Side-chain edits at the interface of a minibinder and an SRPBCC domain-containing protein

The starting design is a helical minibinder of 68 residues that sits with its second and third helices against the C-terminal helical region of its target, an SRPBCC domain-containing protein from Actinomycetes. All structures and effects described here come from computed predictions and comparisons between them, not from measurement.

Target sequence: MIEIGSRARTLPAPPHVVWESLAEPRRPGARPWLRLLADEVEPRVLTAEKPGQAVWSSLWPSRPEDQIHFALTASRDGGTLLRFTLLTPGEAPDQSKTGHLRRRLNQLLFADLRYSYGQ

Starting design: QYPSERLYREGVRLYRLYRRGRISFREFVRAFNRLGREYNVSEDDAMGIGFMIFDRVEDEEEEEAAAQ

Structure prediction before any mutation:
């Protein structure tokens, strides 16, 4: 598989909590956070190994074979360093498309998910 | 100044306090939401402003780390 993009940021929750959010993003009773666009689809959790790894199927019908890989490690303040890596078994998109896909993942993980941990 | 611009500027100041360890993330969110209500910014607009705040401050910190 070819890497399209990757980014790591800290989140203000411990790794097992972040992992549960990724492994069960629609868990009943949890604060909703996964706000998909009209042209996006629900990911399937392809693999999940608590608390350090999870893999999603693609959010984008135009790129159905892409995968989103998550790596989680503890950070100093009791938080999590979350890395996403967007992978494709096919052709890499052009730079404009790559920028859009990365920005969407940044918004979902490092804005919407992060914000949910402050409630 | 416009309400959403004001919320953005005050939100950046609050988020920097969080990033420097002066307030918790929960305290940031509570204060940010309170300002959003005070300025009559809709919840959807406030969420978008939050994304811009996180993106700006964390890009600045990443640039600072890369320069060292």
């Amino acid at each position: 598989m070819i890497e399209i993009g990757s980014r790591a940021r800290t989140l203000p929750a411990p790794p097992h909590v972040v992992w549960e959010s990724l492994a069960e993003p629609r868990r009943p009773g949890a604060r909703p956070w996964l706000r998909l666009l009209a042209d996006e689809v629900e990911p399937r959790v392809l693999t999940a190994e608590k608390p350090g790894q999870a893999v999603w199927s693609s959010l984008w019908p135009s790129r159905p074979e892409d995968q989103i890989h998550f790596a989680l490690t503890a950070s100093r303040d009791g938080g999590t360093l979350l890395r996403f890596t967007l992978l494709t078994p096919g052709e890499a998109p052009d730079q404009s498309k790559t920028g859009h896909l990365r920005r969407r993942l940044n918004q979902l993980l490092f804005a919407d998910l992060r914000y949910s941990y402050g409630q | 100044q416009y309400p959403s611009e004001r919320l953005y500027r005050e939100g950046v100041r609050l988020y920097r306090l969080y990033r420097r360890g002066r307030i918790s993330f929960r305290e940031f969110v509570r204060a940010f939401n309170r300002l959003g209500r005070e300025y009559n910014v809709s919840e959807d607009d406030a969420m978008g402003i939050g994304f811009m705040i996180f993106d700006r401050v964390e890009d600045e910190e990443e640039e600072e780390a890369a320069a060292q």

On binder helix 2, F25 lies among target P12, R114, Y115, Y117 and G118. Nearby, R26 meets target G118, V29 covers Y115 and G118, and N33 hydrogen-bonds to Y115. On helix 3, M47 also touches target Y115, F51 rests against R103, N106, Q107 and A111, and F54 against A111 and R114. The binder's acidic D55, E58, D59 and E62 form salt bridges across a group of target arginines, R7, R9, R103 and R114. Each variant is made from, and compared with, the best design so far, called the reference.

Swapped into the starting design, the Y18E+F25V change severely impairs predicted binding to the target. Binder Y18, on helix 1, only grazes target P12, whereas F25 fills the space between P12 and the end of the target helix. The variant cannot be placed with confidence, so its contacts are unknown. Valine probably cannot cover the surface that the ring does, though the new charge at position 18 may contribute.

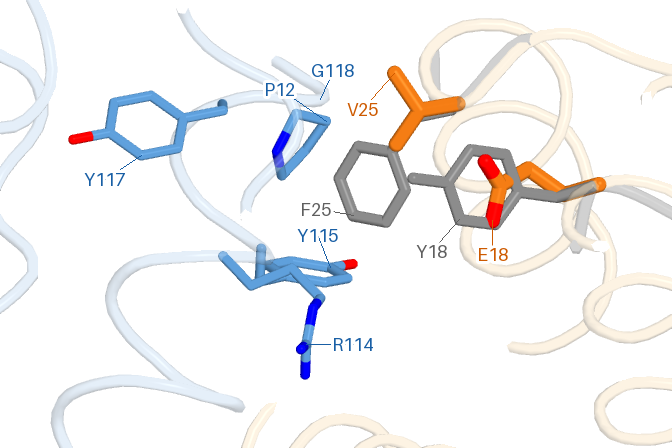
F25V+Y18E laid onto the reference pose near target P12, R114, Y115, Y117 and G118, with old side chains gray, new ones orange and target residues blue. Throughout, dashed lines are the polar contacts of just the one model drawn; the discussion ignores those that don't recur across predictions.

If F32M+N33M is made, the binder is expected to bind the target far worse. Both helix 2 residues face target Y115, F32 brushing it and N33 forming a hydrogen bond, and no reliable arrangement emerges once they are replaced. Methionine is a poor substitute for a hydrogen-bonding amide, and losing the ring at 32 may also disturb the binder's own packing.

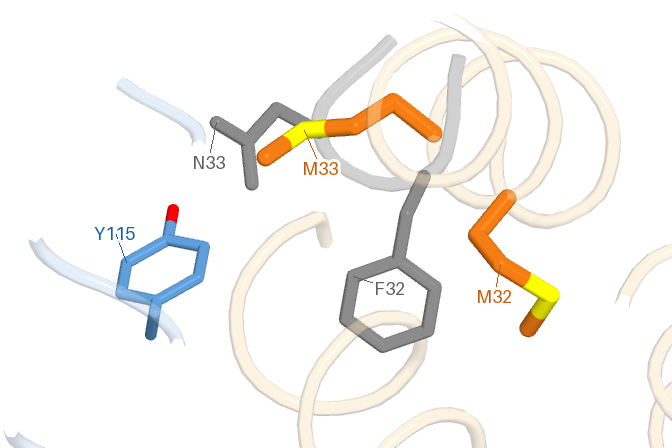
N33M+F32M beside target Y115.

With F51L+F54Y in place, the target is predicted to be engaged about as well as by the reference, which is retained. Binder L51 keeps target N106, Q107 and A111 and trades R103 for F110, while Y54 covers A111 and R114 as phenylalanine does. Elsewhere, binder Y15 gains a hydrogen bond to target R114, N33 leans on Y115, and M47 reaches D112. Position 51 thus seems able to do without a ring, at least in this pairing.

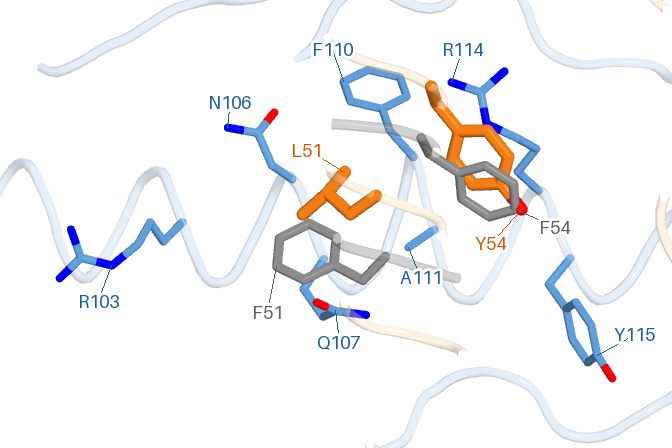
F51L+F54Y among target R103, N106, Q107, F110, A111, R114 and Y115.

For the F51Y+E58Q variant, computed affinity for the target falls relative to the reference. Binder Y51 retains only target A111 from the patch that F51 covers. Q58 still lies against target R9 but, being neutral, forfeits the salt bridges to R9 and R114. Either loss could account for the decline.

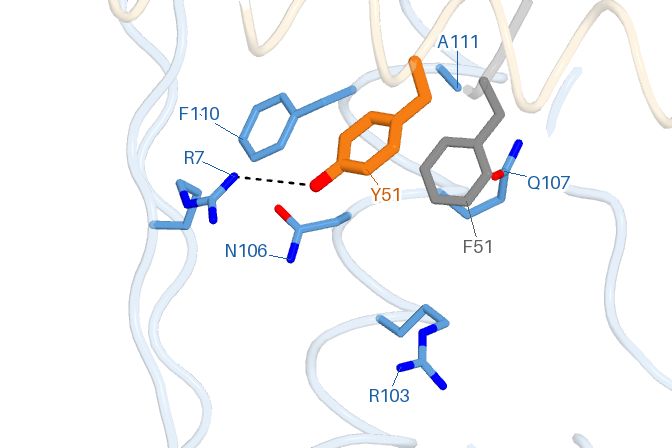
F51Y with target R7, R103, N106, Q107, F110 and A111.

Introduced into the reference, V29Y+F32N greatly weakens modelled binding. Binder V29 ordinarily fits against target Y115 and G118, with F32 at the edge of Y115, but the variant has no dependable placement. Tyrosine may be too bulky for so close an approach, and asparagine puts a polar group where a hydrophobic ring may support the fold.

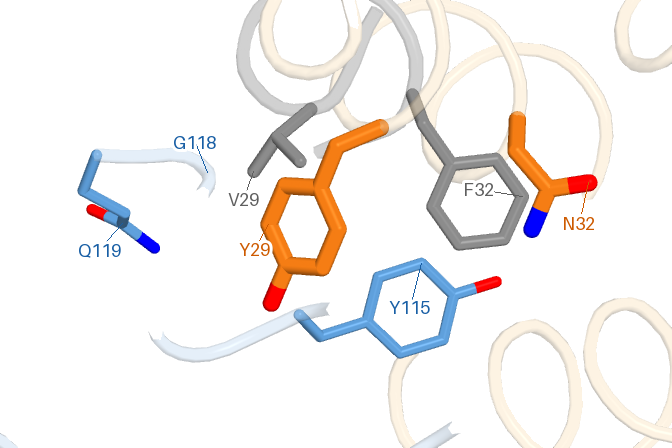
V29Y+F32N near target Y115, G118 and Q119.

If Y15Q+F25Y is made, the binder is predicted to bind much worse. In the reference, Y15 on helix 1 makes only glancing contact with target R114, while F25 is closely surrounded. The variant's complex is too uncertain to interpret. The added hydroxyl at 25 may lack room or a polar partner, but its effect cannot be separated from that of Y15Q.

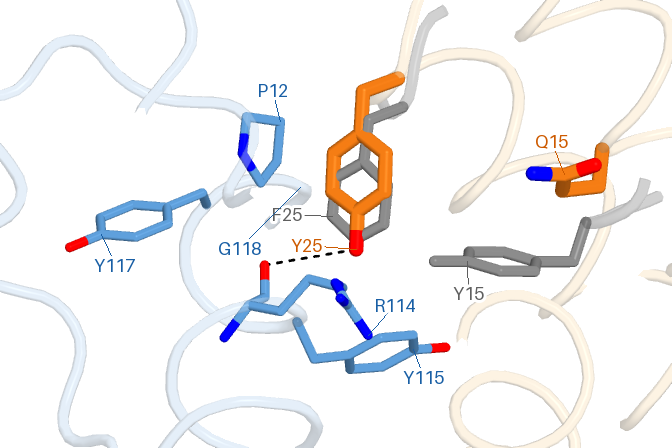
F25Y+Y15Q with target P12, R114, Y115, Y117 and G118.

With N33D+E43F in place, the target is engaged better in the prediction, and this variant becomes the reference. Binder D33 preserves the hydrogen bond to target Y115, and a carboxylate is generally a strong acceptor for a tyrosine hydroxyl. On helix 3, where E43 has no consistent partner, F43 settles against R35 in a target loop, and binder M47 also picks up target D112. A stronger hydrogen bond, the new packing, or both may underlie the gain.

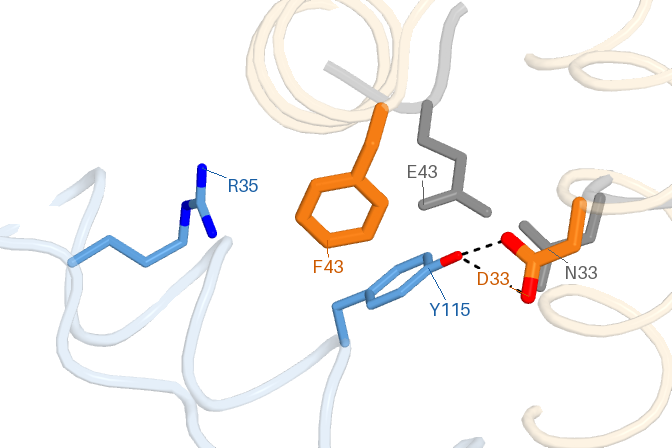
N33D+E43F with target R35 and Y115.

For the G48L+E58D variant, predicted affinity rises, and both edits are carried forward. Binder L48 just reaches target Q107, where glycine has no stable contact. The shorter D58 stays against target R9 and keeps the salt bridge to R114, but loses the one to R9. Binder Y15 gains a hydrogen bond to R114, while the contacts of F43 with R35 and M47 with D112 disappear. These exchanges do not clearly explain the gain. One possibility is that replacing a flexible glycine steadies helix 3.

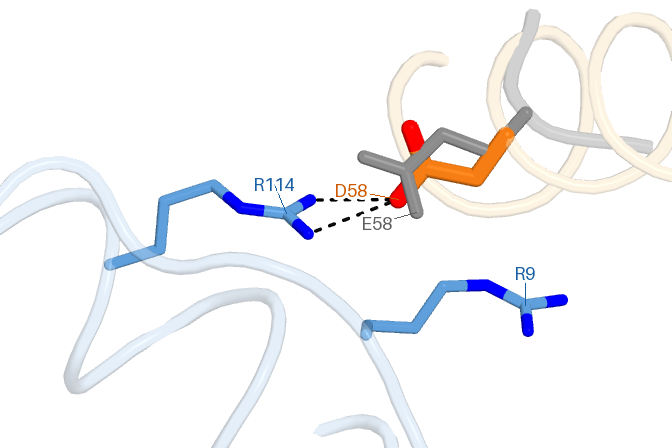
E58D with target R9 and R114.

Swapped into this new reference, M47W+F51Q impairs computed binding. Binder W47 keeps methionine's contact with target Y115, adds R35 and D112, and hydrogen-bonds to D112. Binder F54 also reaches Y115, and D55 hydrogen-bonds to target N106. Q51, however, holds only Q107 and A111, giving up R103 and N106. New contacts need not make a better interface: the lost hydrophobic cover at 51, or the cost of fitting tryptophan, may outweigh them.

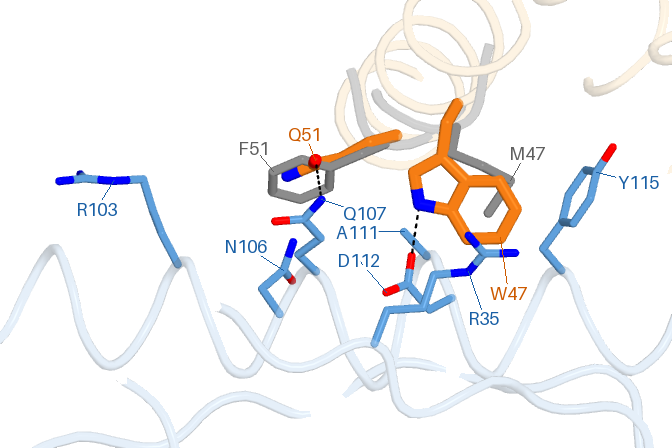
F51Q+M47W among target R35, R103, N106, Q107, A111, D112 and Y115.

If F25W+F32M is made, the binder is expected to bind far worse. The variant yields no trustworthy complex in which to follow the broad contacts of F25 or the slight one between F32 and target Y115. Tryptophan may overfill the site beside target P12, although F32M also appears in an earlier large loss and could share responsibility.

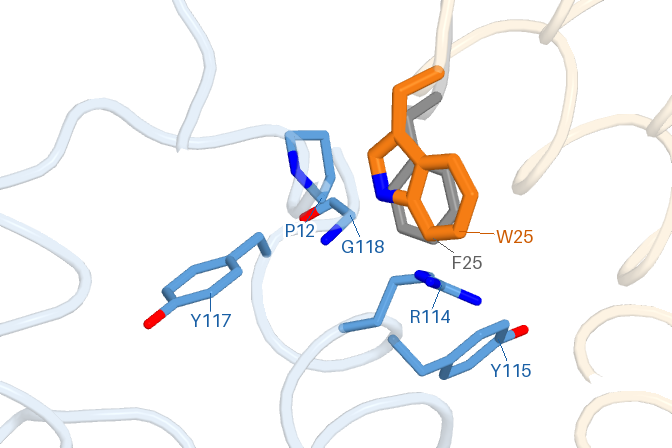
F25W with target P12, R114, Y115, Y117 and G118.

With V29I+F51W in place, modelled engagement of the target roughly matches that of the reference, and neither edit is kept. Binder I29 meets target Y115 and G118 as valine does. W51 covers target R103, Q107 and A111 and exchanges packing against N106 for a hydrogen bond, while M47 regains D112. Both positions appear to accept a somewhat larger hydrophobic side chain, with no net benefit from the pair.

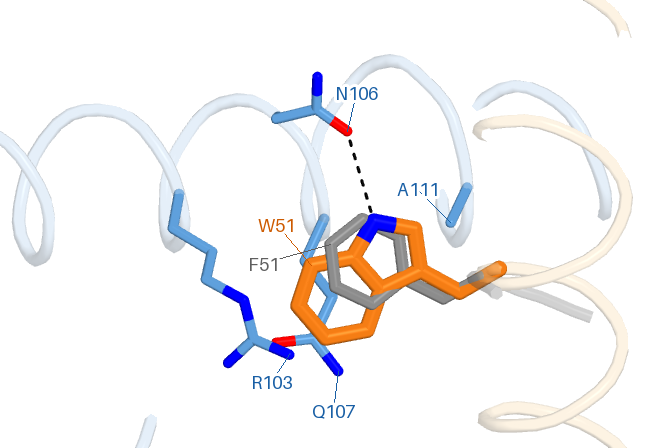
F51W with target R103, N106, Q107 and A111.

For the F28A+D59A variant, predicted affinity falls steeply. Alanine cannot form the salt bridges that binder D59 makes with R7 and R9 on a target strand, and the variant's position on the target is unresolved. Binder F28 has no regular contact with the target, so any contribution from its removal is probably indirect, perhaps through a cavity in the binder's core.

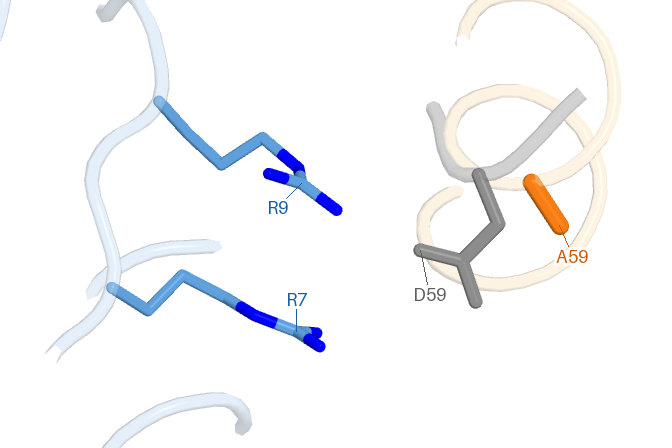
D59A laid onto the reference pose beside target R7 and R9.

Added to the reference, G50L+D55E boosts predicted binding, and the variant takes its place. Binder L50 lies against target Y115, where glycine offers no side chain. D55, which in the outgoing reference pairs with target R7, gives way to a longer glutamate that pairs with R103. Binder D33 now also presses against Y115 and F43 returns to R35, although Y15 loses its hydrogen bond to R114 and D59 its salt bridge to R7. Fuller enclosure of Y115 is a plausible cause, as is a steadier helix, since both new residues favor helices more than the old ones do.

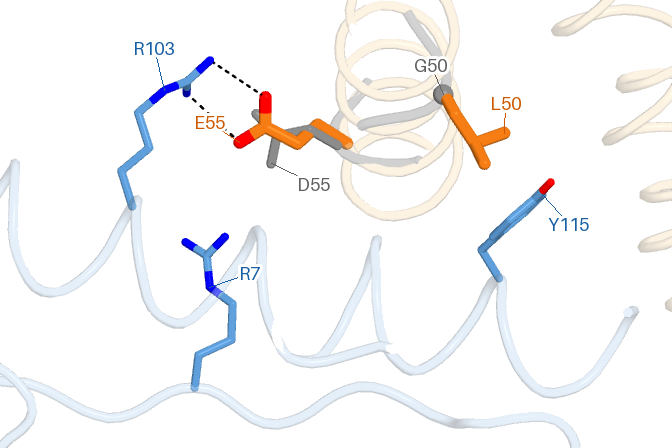
D55E+G50L with target R7, R103 and Y115.

If R26K+F43L is made, the binder is expected to bind about equally well, so the reference stands. Binder K26 rests on target G118, where arginine by now only skims G118 and Q119. L43 lets go of target R35. Either these peripheral contacts matter little, or the gain and loss offset each other.

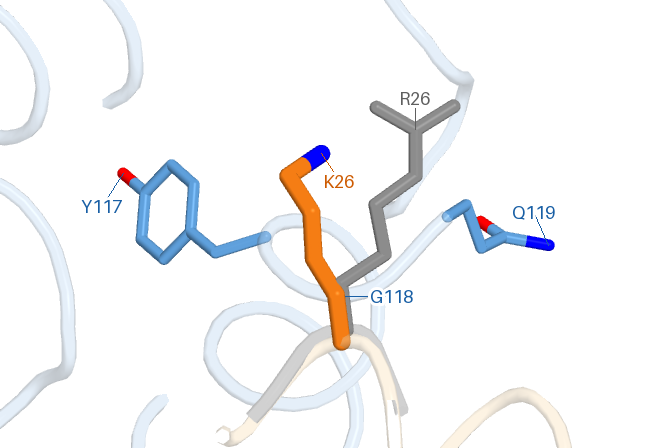
R26K near target Y117, G118 and Q119.

With F51D+F54N in place, the target is predicted to be engaged far worse than by the reference. Binder D51 keeps target Q107 and A111 but loses R103 and N106. N54 stays on R114 and hydrogen-bonds to the backbone of target F110, but leaves A111, and binder E55 switches from R103 to R7. Small polar groups apparently cannot replace the nonpolar surface that the rings lay over the target helix.

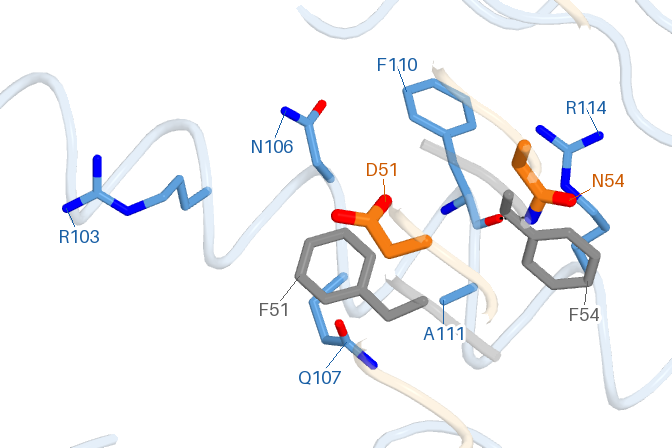
F51D+F54N among target R103, N106, Q107, F110, A111 and R114.

For the E55Y+D58L variant, computed affinity drops sharply. In the current reference, binder E55 forms a salt bridge with target R103, and D58 bridges both R9 and R114. Neither replacement is charged, and no credible docking remains. The likeliest reading is that this arginine-rich surface needs acidic partners, though the share of each position is unknown.

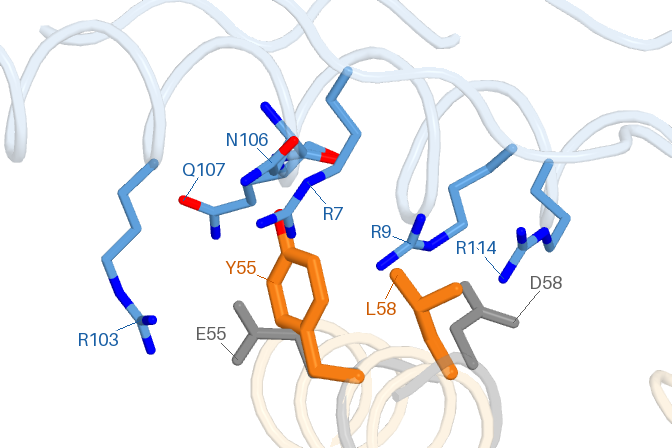
E55Y+D58L laid onto the reference pose with target R7, R9, R103, N106, Q107 and R114.

Swapped into the reference, M47Y+E55D weakens modelled binding. Binder Y47 keeps target Y115 and adds packing and a hydrogen bond with D112. The shortened D55 loses R103 and finds no lasting partner, while binder D59 regains target R7 and F43 leaves R35. Reduced reach at 55 may be responsible, but the result also echoes the W47 variant, in which a ring at 47 bonds to D112 and the design still declines.

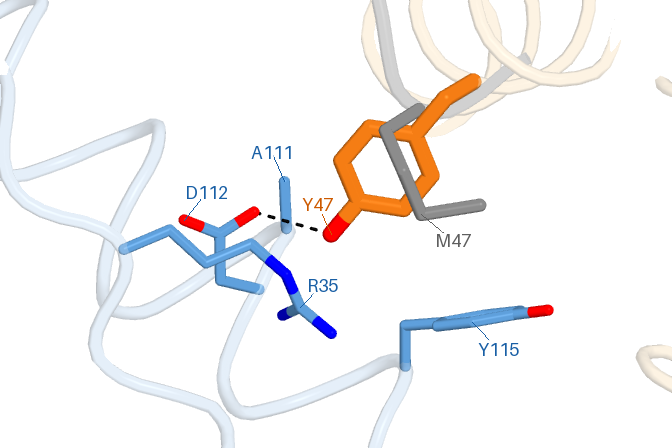
M47Y with target R35, A111, D112 and Y115.

If V29Y+E62Y is made, the binder is predicted to bind much worse. The edits enlarge the side chain facing target Y115 and G118 and remove the charge with which binder E62 pairs with target R9. The resulting complex is too uncertain to assign contacts. Both variants carrying Y29 fare badly while the one with I29 holds level, suggesting a size limit, although the lost salt bridge may matter too.

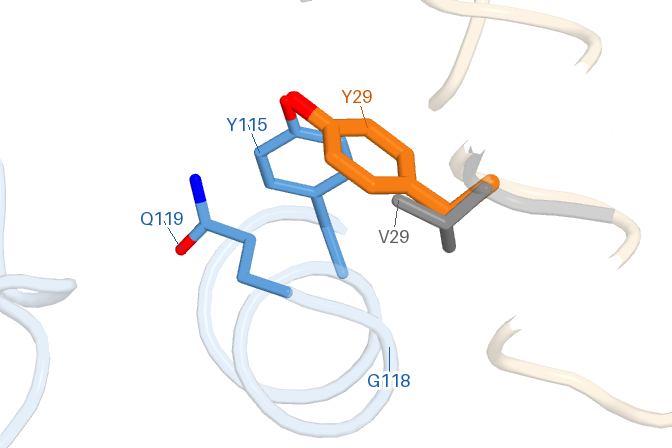
V29Y laid onto the reference pose near target Y115, G118 and Q119.

With F25L+E62Q in place, computed engagement of the target is far poorer than for the reference. The binder shifts position, and L25 retains none of the contacts of F25. Q62 no longer holds target R9, and binder D58 also loses its salt bridge to that arginine. Weakening a hydrophobic anchor and a charge pair together may leave too little to fix the original orientation.

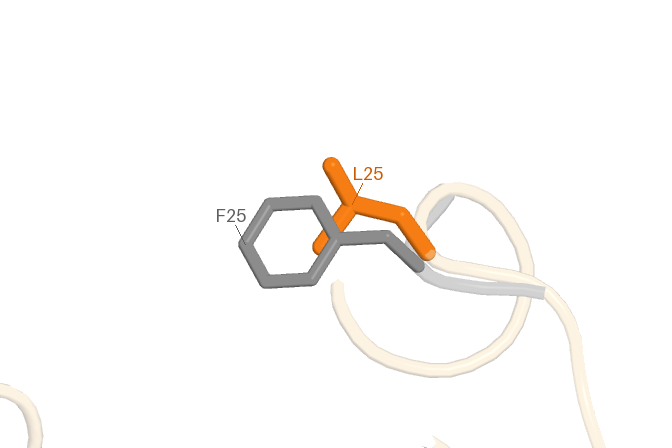
F25L, with the old binder laid onto the new pose and no target residue close enough to be drawn.

The best design overall is therefore the one carrying N33D+E43F+G48L+G50L+D55E+E58D. It is predicted to bind far better than the starting design, and its interface is modelled with confidence.

Final design: QYPSERLYREGVRLYRLYRRGRISFREFVRAFDRLGREYNVSFDDAMLILFMIFERVDDEEEEEAAAQ

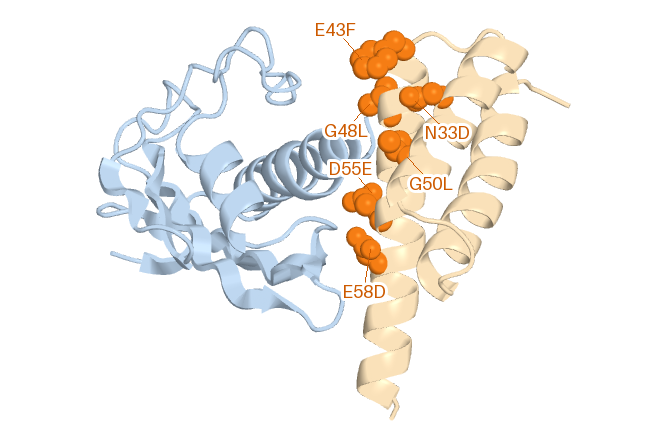
The whole final complex, with the target pale blue, the binder pale orange and side chains that differ from the start shown as orange spheres.

Because every variant carries two edits, the preferences of single positions remain inferences. The predictions favor a binder that wraps target Y115 and the end of its helix in closely fitting side chains. Phenylalanine is preferred at binder position 25, since variants with valine, leucine, tyrosine or tryptophan there all fare far worse. Position 29 suits valine or isoleucine, and 33 a hydrogen-bond acceptor such as aspartate. Methionine at 47 and leucine at 50 complete the enclosure. Around target A111, binder positions 51 and 54 favor large, mostly nonpolar side chains: phenylalanine at both, with leucine or tryptophan tolerated at 51 and tyrosine at 54.

Opposite target R9, R103 and R114, the predictions favor the acidic row of binder E55, D58, D59 and E62. They also favor the designs with leucine in place of glycine at 48 and 50, while positions 26 and 43 appear more forgiving. The changes to avoid are those that accompany predicted losses: replacing F25, placing a bulky ring at 29 or 47, putting tyrosine, glutamine or aspartate at 51 or a small polar residue at 54, neutralizing the acidic row, and removing F28 or F32, which contact the target little but may support the binder's fold.